# Meeting two tryptophans in an acidic surface

## The site and the starting template

The target is a Knr4/Smi1-like domain-containing protein from Symmachiella, and its binding site poses a mixed chemical problem. Two large aromatic side chains, Trp111 and Trp165, sit in loops and offer greasy surface. Around them lie many acids, among them Asp62, Asp90, Asp113, Asp127, Asp163, Asp168 and Asp171. A binder has to cover the tryptophans without leaving those negative charges badly matched.

Target sequence: MTWQEKLETTRRFCEQDDSLENYFGTAEGAPEEFMAALRDRFPFVDDDYLSFLRVSDGASFDICTLFGSGCSRYRGVIVELESLADDLEDIPEWEDIATENQLIPIGKTAWGDGLLMMPDQRIVVIDYIHQIPGEGRTLAQSFSTLMEEVFMGPQFPTIVAPDAWTPDSEDAWTHYLHQQGWWPEGNDK

The binder is a 66-residue helical minibinder, and this is the first template.

Starting binder sequence: RREEIKELLKLSPEELIDVAEEEAEEKGKNGAIILIIELHNSADDKETKKMVRDEVYQGFVEKIKN

Backbone model:
Amino acid sequence: MTWQEKLETTRRFCEQDDSLENYFGTAEGAPEEFMAALRDRFPFVDDDYLSFLRVSDGASFDICTLFGSGCSRYRGVIVELESLADDLEDIPEWEDIATENQLIPIGKTAWGDGLLMMPDQRIVVIDYIHQIPGEGRTLAQSFSTLMEEVFMGPQFPTIVAPDAWTPDSEDAWTHYLHQQGWWPEGNDK
Amino acid sequence: RREEIKELLKLSPEELIDVAEEEAEEKGKNGAIILIIELHNSADDKETKKMVRDEVYQGFVEKIKN
Repeated sequence: MTWQEKLETTRRFCEQDDSLENYFGTAEGAPEEFMAALRDRFPFVDDDYLSFLRVSDGASFDICTLFGSGCSRYRGVIVELESLADDLEDIPEWEDIATENQLIPIGKTAWGDGLLMMPDQRIVVIDYIHQIPGEGRTLAQSFSTLMEEVFMGPQFPTIVAPDAWTPDSEDAWTHYLHQQGWWPEGNDK
Repeated sequence: RREEIKELLKLSPEELIDVAEEEAEEKGKNGAIILIIELHNSADDKETKKMVRDEVYQGFVEKIKN
């Protein structure tokens, strides 16, 4: 299934069932001016991320978050970029990258690890506390893969607890992924 | 829960792994991992965050792998 189909399925599920009330969230689409400004500032921005922002100005998937324009309840990409520049100004490897528009911080994991869209459109996860630029792990080759395979797919454990995260009935989001068949049963055996 | 998390941060890494194992018996593996994430996110300093993630989390994950 495409990420658009998975997102719509989940929105419709939530119209009939409140079990995901605290584990899945979306918002109205971002202002069109924001998508234009984002593309102007970051020419490499993934068109699928812009398409996502048109239907939802940020989102939450369990304890992980995607950012948006800052006009919804979800944090803005530009606000996050400015915060990283301020917080990491004493670390030379970070100062130039954040200030020279070499990455887009599009979200965070439960641990607060950054989800960074790189100039080649890979999505990299990085622990800002332990790592410097270049030490991050490629999580997905594109935004569509991030959505389809990670947030709403079998790779979700890799951004919470690789090799340990299971479709536990106490965790509504991972239980939902399992019920949809978006979670590989062989990994939890 | 918040008050319990702040008191737990005073424990040693070995004691925190024991707490996580007890949480896993009550609320499952994901519940224990969420507790460890909450400990990490509640710590105010980078050294404590590193200790929780590098020692407590890794120690717990190693125990439940087998």

Two of its helices do the work. On helix 3, Asn30, Ile33 and Ile34 meet target Trp165, while Ile37 and His40 lie on Trp111. On helix 4, Arg53 pairs with target Asp113 and Asp127, Tyr57 packs on Trp111 and Ala161, and Lys46, Lys49 and Lys50 lie against Ile129. The structures are models, and every effect on binding given here is a calculated estimate from them, not a laboratory result.

## Helices 3 and 4 across the tryptophans

The first mutant combines glutamate 25 to lysine, on helix 2, with asparagine 30 to alanine, on helix 3. The predicted effect is negative, so the template stays. Residue 25 has no steady target contact before or after. Asn30 packs on target Trp165 and Asp168 and hydrogen-bonds to Thr166, both its backbone and its side chain; Ala30 keeps only packing, on Trp165 and Ser169. The lost polar contacts probably matter, since alanine's side chain cannot hydrogen-bond, though the pair is not separated.

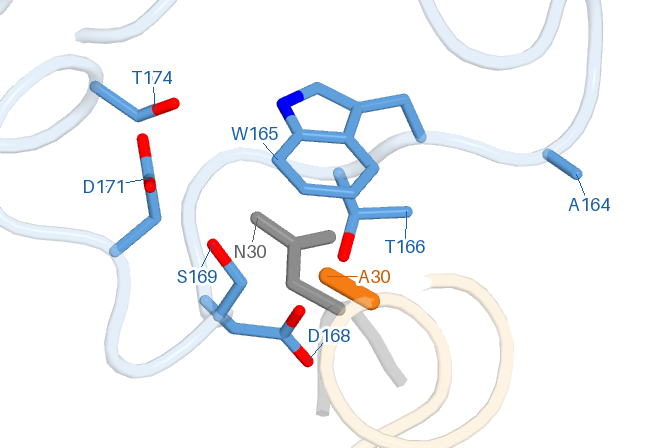
Asparagine 30 to alanine, old side chain in gray and new one in orange, beside target residues in blue including Trp165, Thr166 and Asp168. In every panel, a dashed line is a polar contact in that particular model; some don't hold up in repeat predictions, and the text doesn't count them.

The next mutant carries histidine 40 to phenylalanine on helix 3 and lysine 46 to aspartate on helix 4. Its predicted effect is strongly negative, and the template is kept. In the template, His40 packs on target Trp111 and Lys46 on Ile129. The mutant's placement is too uncertain to read new contacts. One likely factor is the negative charge that Asp46 brings to an acid-rich surface.

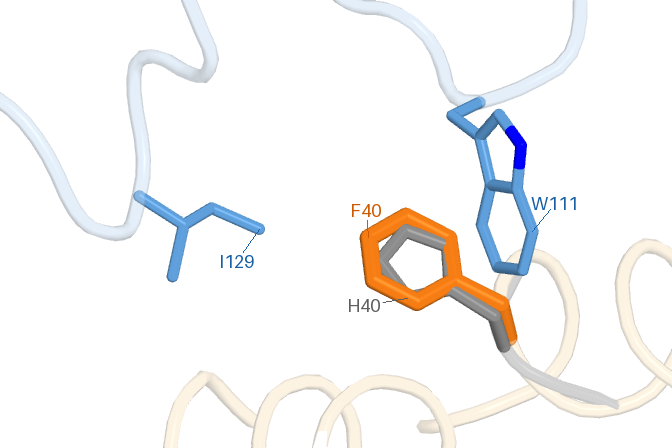
Histidine 40 to phenylalanine, laid onto the earlier design's pose, with target Trp111 and Ile129.

Two helix 4 substitutions follow together: lysine 49 to glutamate and arginine 53 to asparagine. The predicted effect is again strongly negative, leaving the template as it was. Lys49 packs on target Ile129, while Arg53 packs on Trp111 and forms salt bridges with Asp113 and Asp127. The model does not settle on a reliable position for the mutant, but neutral Asn53 cannot replace those salt bridges, which may explain much of the loss.

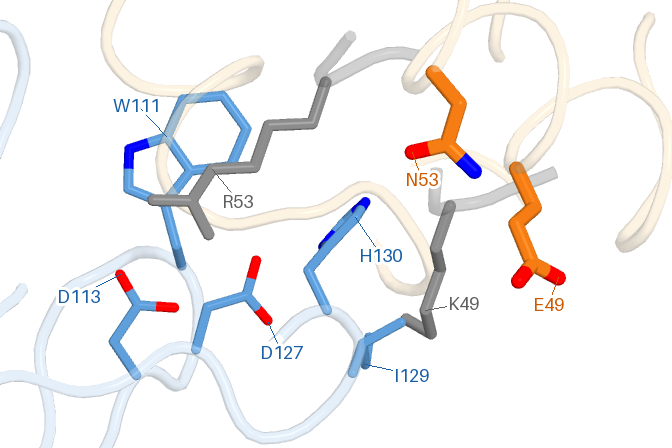
Arginine 53 to asparagine and lysine 49 to glutamate, laid onto the earlier design's pose, near target Trp111, Asp113, Asp127 and Ile129.

Asparagine 30 to methionine is then paired with lysine 49 to leucine. This mutant has a large negative predicted effect and is not carried forward. Asn30's hydrogen bonds to target Thr166 and Lys49's packing on Ile129 are the contacts at stake, and no dependable new ones can be named. Methionine is greasy where asparagine is polar, a plausible reason for trouble at position 30.

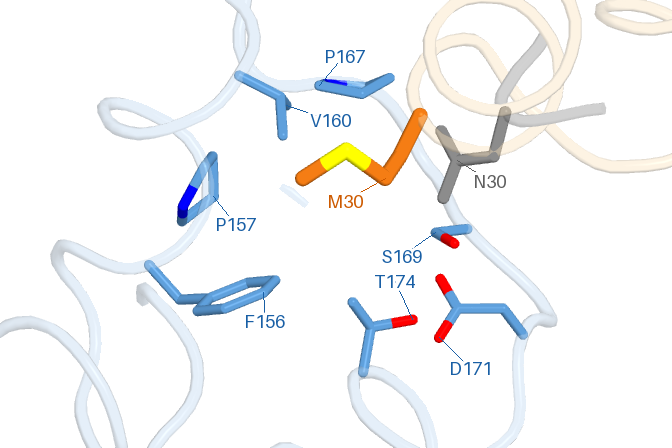
Asparagine 30 to methionine, with target Val160, Ser169, Asp171 and Thr174 among the residues drawn.

Another mutant joins asparagine 41 to isoleucine, on helix 3, with valine 61 to aspartate, near the end of helix 4. The predicted effect is strongly negative; the template does not change. The Asn41 side chain hydrogen-bonds to the backbone of target Ala110, and Val61 packs on Ala164. No trustworthy pose shows what replaces these contacts. Isoleucine's side chain cannot make that hydrogen bond, which probably contributes.

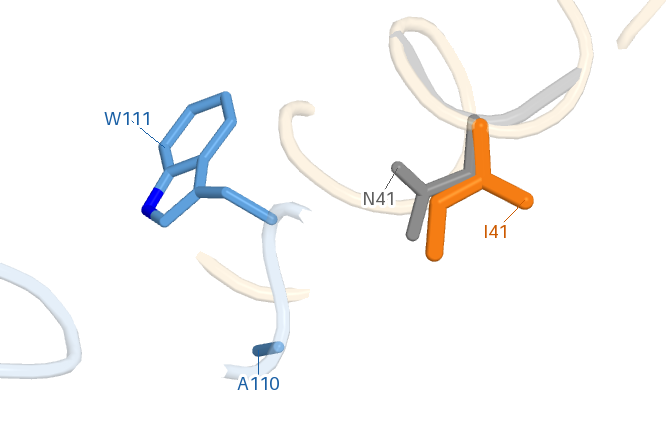
Asparagine 41 to isoleucine, laid onto the earlier design's pose, with target Ala110 and Trp111.

## The helix 3 face near Trp165 and Ile63

Here glycine 31 to alanine accompanies isoleucine 34 to lysine, both on helix 3. The predicted effect is positive, and this mutant becomes the template. Gly31 only grazes target Asp168, and Ala31 has no steady contact. Ile34 packs on Trp165; Lys34 still does, adds Ile63, and forms salt bridges with Asp62 and Asp171. Lysine's positive charge suits those two acids, the likeliest source of the gain, although Ala31's share is unknown.

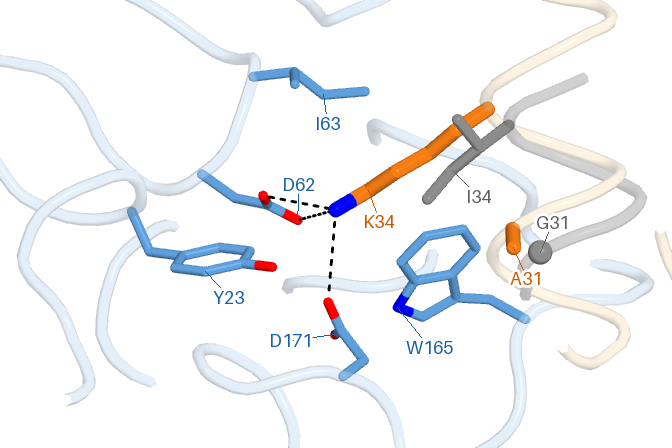
Isoleucine 34 to lysine and glycine 31 to alanine, with target Asp62, Ile63, Trp165 and Asp171.

On this new template, lysine 34 to aspartate is tried with isoleucine 36 to leucine. The predicted effect is strongly negative, and the mutant is set aside. Ile36 has only marginal contact with target Trp111, whereas Lys34 holds Asp62 and Asp171. The mutant lacks a clear pose, but Asp34 would put like charge near those acids, a probable cause of the drop.

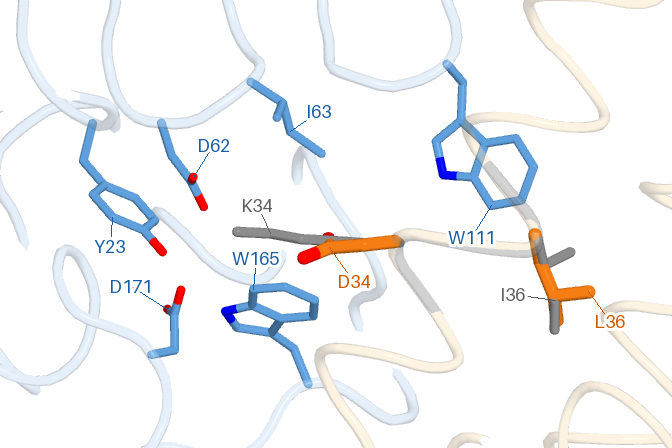
Lysine 34 to aspartate and isoleucine 36 to leucine, laid onto the earlier design's pose, around target Asp62, Ile63, Trp111 and Asp171.

## Helix 4 over Trp111 and its neighbouring acids

Arginine 53 to tyrosine comes with tyrosine 57 to asparagine, one helical turn apart. The predicted effect is negative, and large; the template remains. Arg53 bridges target Asp113 and Asp127 and packs on Trp111, which Tyr57 also covers along with Ala161. Where the new side chains settle is unclear. Tyr53 could offer an aromatic ring but not arginine's positive charge, a likely weakness beside two acids.

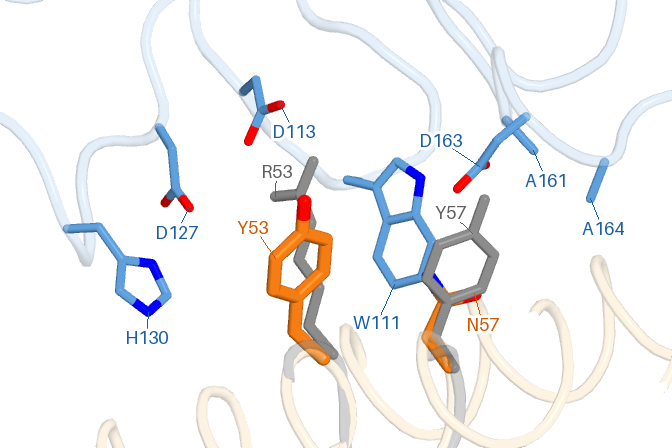
Arginine 53 to tyrosine and tyrosine 57 to asparagine, laid onto the earlier design's pose, with target Trp111, Asp113, Asp127 and Ala161.

The same two positions change again, to isoleucine at 53 and serine at 57. Once more the predicted effect is strongly negative, and nothing is carried forward. The template contacts at risk are the same, and the new ones cannot be read with confidence. Ile53 is uncharged and Ser57 has no aromatic ring, so both charge pairing and cover for Trp111 probably suffer.

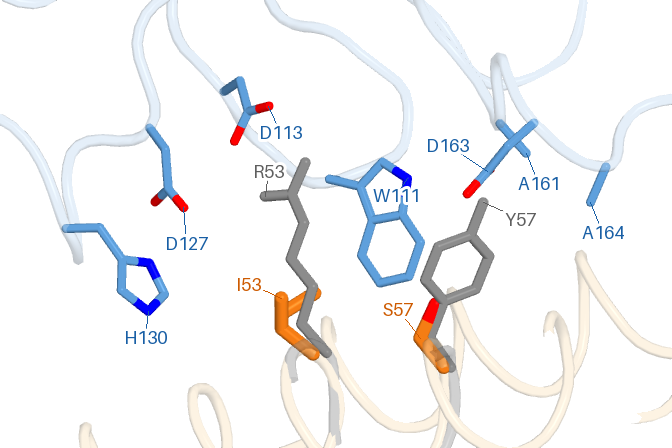
Tyrosine 57 to serine and arginine 53 to isoleucine, laid onto the earlier design's pose, with target Trp111, Asp113, Asp127 and Ala161.

## Both ends of helix 3 and the lysine at 46

Lysine 29 to valine and serine 42 to tyrosine sit towards opposite ends of helix 3. Their combined predicted effect is positive, and the pair joins the template. Direct contacts explain little: Lys29 lightly touches target Thr166, Val29 lightly touches Ala164 and Asp168, and residue 42 has no steady contact either way. Elsewhere, however, Lys46 gains a salt bridge with Asp90, and Asp54 now packs on His130. These shifts may account for the gain, but how the substitutions cause them is not clear.

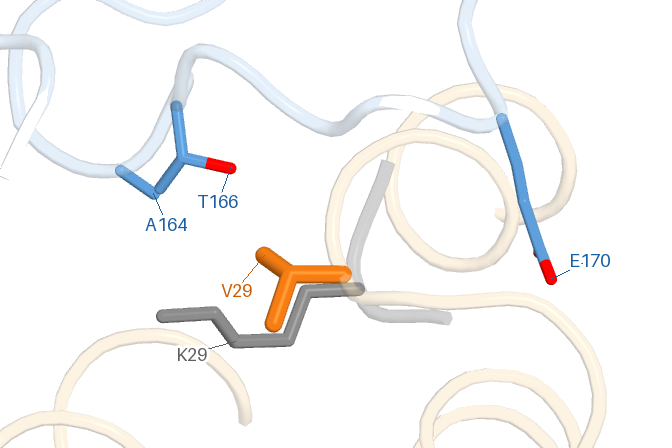
Lysine 29 to valine, with target Ala164, Thr166 and Glu170.

Next, asparagine 30 to serine is combined with lysine 34 to methionine. The predicted effect is strongly negative, so the template holds. Asn30, which now also packs on target Asp171, gives way to Ser30, with one hydrogen bond to the backbone of Ser169. Met34 keeps Ile63 but loses Trp165 and both salt bridges. Lys46's bridge to Asp90 and Asp54's packing on His130 also disappear. Methionine's lack of charge is a likely part of the loss.

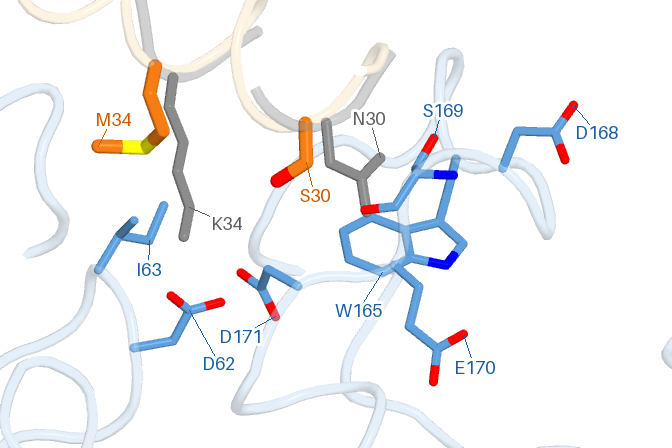
Asparagine 30 to serine and lysine 34 to methionine, with target Asp62, Ile63, Trp165, Ser169 and Asp171.

Asparagine 30 to tyrosine and lysine 46 to aspartate make the following mutant. It has a strongly negative predicted effect and is not adopted. Tyr30 packs on target Val160, Ser169, Asp171 and Thr174 but loses the Thr166 hydrogen bonds. Asp46 still packs on Ile129, without the bridge to Asp90. Tyr57 gains contacts with Pro162, while Ile33 loses Ala164 and Trp165, and Lys34 loses Trp165. More contact by Tyr30 apparently does not make up for these losses.

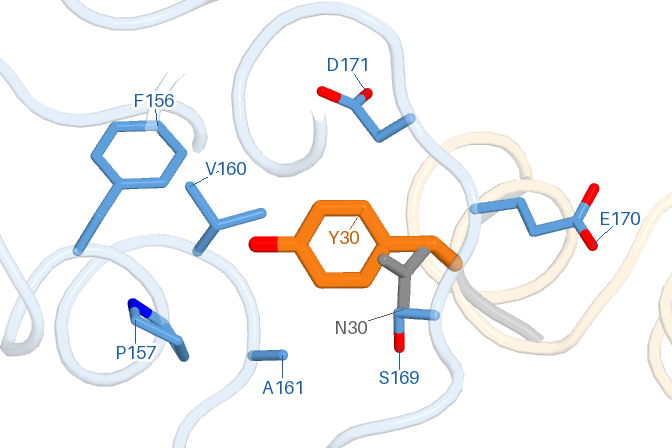
Asparagine 30 to tyrosine, with target Val160, Ala161, Ser169 and Asp171 among the residues drawn.

Helix 3 then takes lysine 34 to asparagine and asparagine 41 to histidine. The predicted effect is negative by a wide margin, and the template is retained. At stake are Lys34's salt bridges with target Asp62 and Asp171 and Asn41's hydrogen bond to the Ala110 backbone. The mutant's own contacts remain unresolved. Asn34 is polar but uncharged, so it cannot restore the salt bridges, one probable reason for the result.

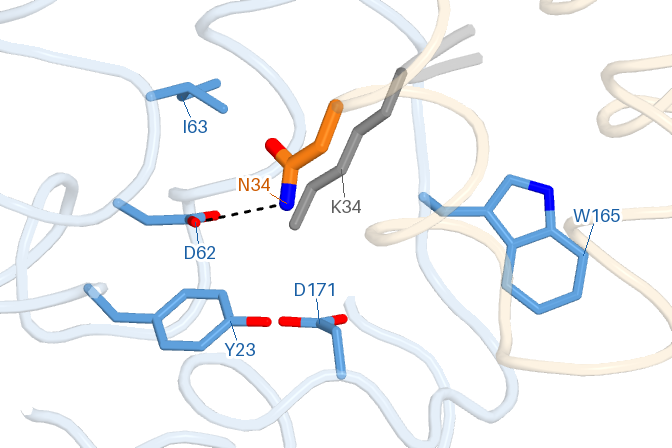
Lysine 34 to asparagine, with target Tyr23, Asp62, Ile63, Trp165 and Asp171.

## Helix 4 and the loop before helix 3

Lysine 46 to glutamate is tested with arginine 53 to leucine. The predicted effect is strongly negative, and the template is unchanged. Lys46 bridges target Asp90 and packs on Ile129; Arg53 bridges Asp113 and Asp127 and packs on Trp111 and His130. No firm pose emerges for the mutant. Together the substitutions remove two positive charges and add a negative one opposite these acids, which likely hurts.

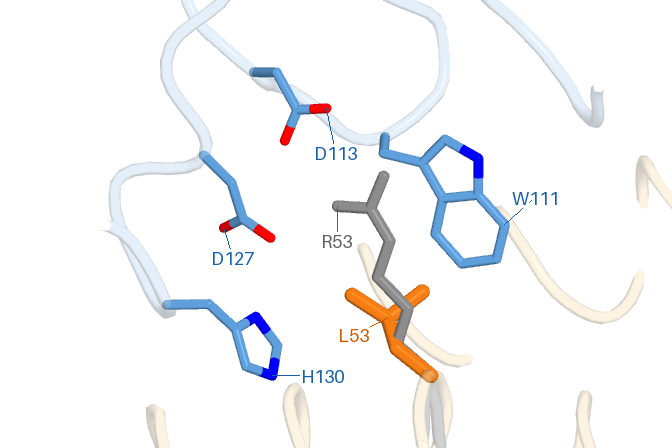
Arginine 53 to leucine, laid onto the earlier design's pose, with target Trp111, Asp113, Asp127 and His130.

Glycine 28 to alanine, in the loop before helix 3, goes with glutamine 58 to aspartate on helix 4. This mutant too has a strongly negative predicted effect and is dropped. Gly28 merely brushes target Asp168 and Glu170, and Gln58 brushes Asp163. Such faint contacts do not explain so large a loss, and the mutant's pose is too unsure to help.

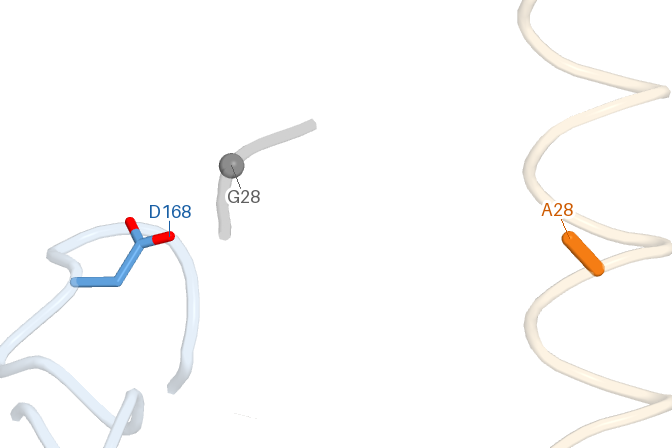
Glycine 28 to alanine, laid onto the earlier design's pose, with target Asp168.

Histidine 40 to tyrosine is paired with glutamine 58 to lysine. The predicted effect is neutral, and the existing template is kept. Tyr40 packs on target Trp111 just as His40 does, probably because both side chains are aromatic. Gln58's light touch on Asp163 is lost, with Lys58 making no steady contact.

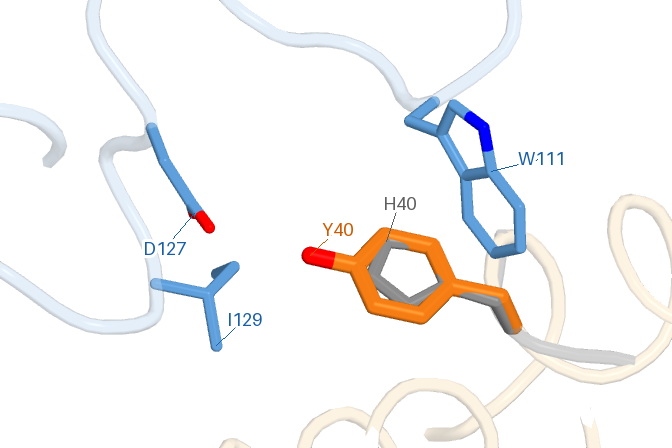
Histidine 40 to tyrosine, with target Trp111, Asp127 and Ile129.

## The central face of helix 3

Asparagine 30 to glutamine and isoleucine 37 to valine form the next mutant. Its predicted effect is strongly negative, and the template stands. Asn30 holds target Thr166 and packs on Trp165, Asp168 and Asp171; Ile37 packs on Ile63, Ala110 and Trp111. The new contacts cannot be assigned. Glutamine keeps the amide but is longer, and valine is smaller than isoleucine, so altered size at either position may be to blame.

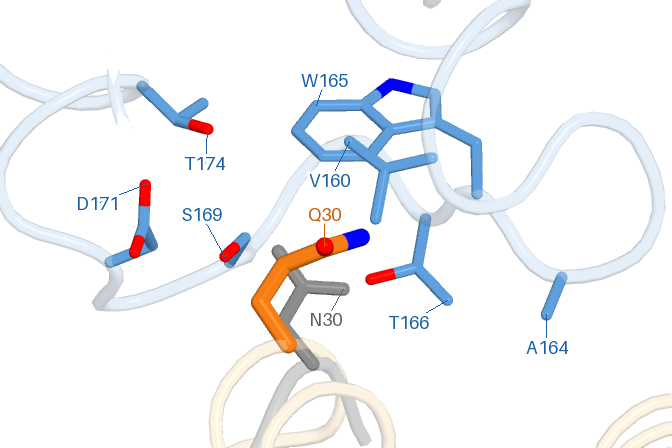
Asparagine 30 to glutamine, with target Trp165, Thr166, Ser169 and Asp171 among the residues drawn.

In the last mutant, isoleucine 33 to phenylalanine meets asparagine 41 to glutamate. The predicted effect is strongly negative, and neither substitution is kept. Phe33 retains packing on target Ala161, Ala164 and Trp165, but Glu41 loses the hydrogen bond to the Ala110 backbone and finds no steady contact. Asn30's bond to the Thr166 side chain, Lys46's bridge to Asp90 and Asp54's packing on His130 go as well. The bulkier Phe33 or the added charge of Glu41 could be responsible.

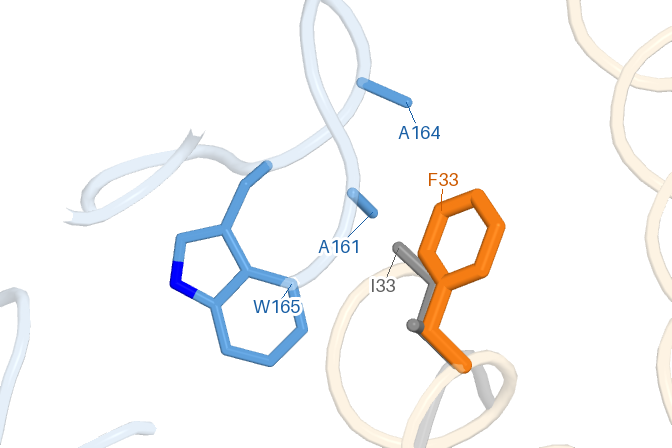
Isoleucine 33 to phenylalanine, with target Ala161, Ala164 and Trp165.

## The final template

The best design is the template carrying valine 29, alanine 31, lysine 34 and tyrosine 42. Compared with the starting binder, its overall predicted effect is strongly positive, and its modelled interface is confident.

Final binder sequence: RREEIKELLKLSPEELIDVAEEEAEEKGVNAAIKLIIELHNYADDKETKKMVRDEVYQGFVEKIKN

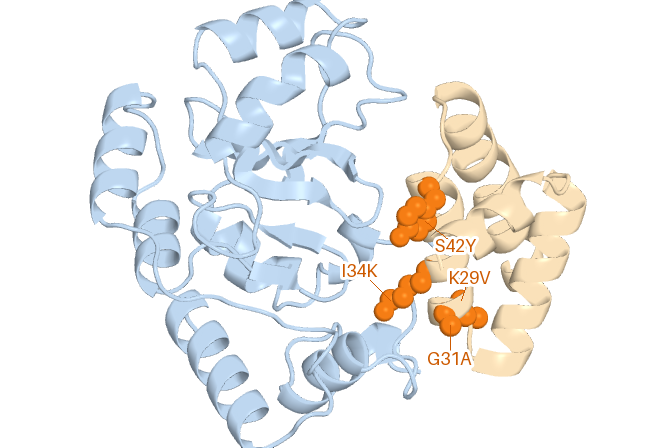
The whole final complex, target in pale blue and binder in pale orange, with the side chains that differ from the start as orange spheres.

## What this target wants from a binder

The predictions favor a binder that covers the tryptophans and places positive charge opposite the acids. On helix 4, Arg53 serves target Asp113 and Asp127: asparagine, tyrosine, isoleucine and leucine all accompany large predicted losses. Lys34 suits Asp62 and Asp171 better than aspartate, methionine or asparagine appear to, and Lys46 is best left positive near Asp90. Lys49 is also worth keeping, though its contact is only with Ile129.

Small polar side chains matter too. Asn30 serves Thr166, and none of its five replacements improves the prediction, even those that keep some polarity or add bulk. Asn41 serves the Ala110 backbone, and isoleucine, histidine and glutamate all coincide with losses there.

For the greasy surface, the models favor Ile33 and Ile37 on helix 3, with Tyr57 and Val61 on helix 4. Position 40 seems to accept histidine or tyrosine against Trp111; phenylalanine was seen only beside an unfavorable charge change, so its own effect is open.

What to avoid, on these predictions, is acidic side chains facing the target's acids, and trading a specific polar contact for mere bulk. Because every mutant carries two substitutions, these lessons about single positions remain inferences.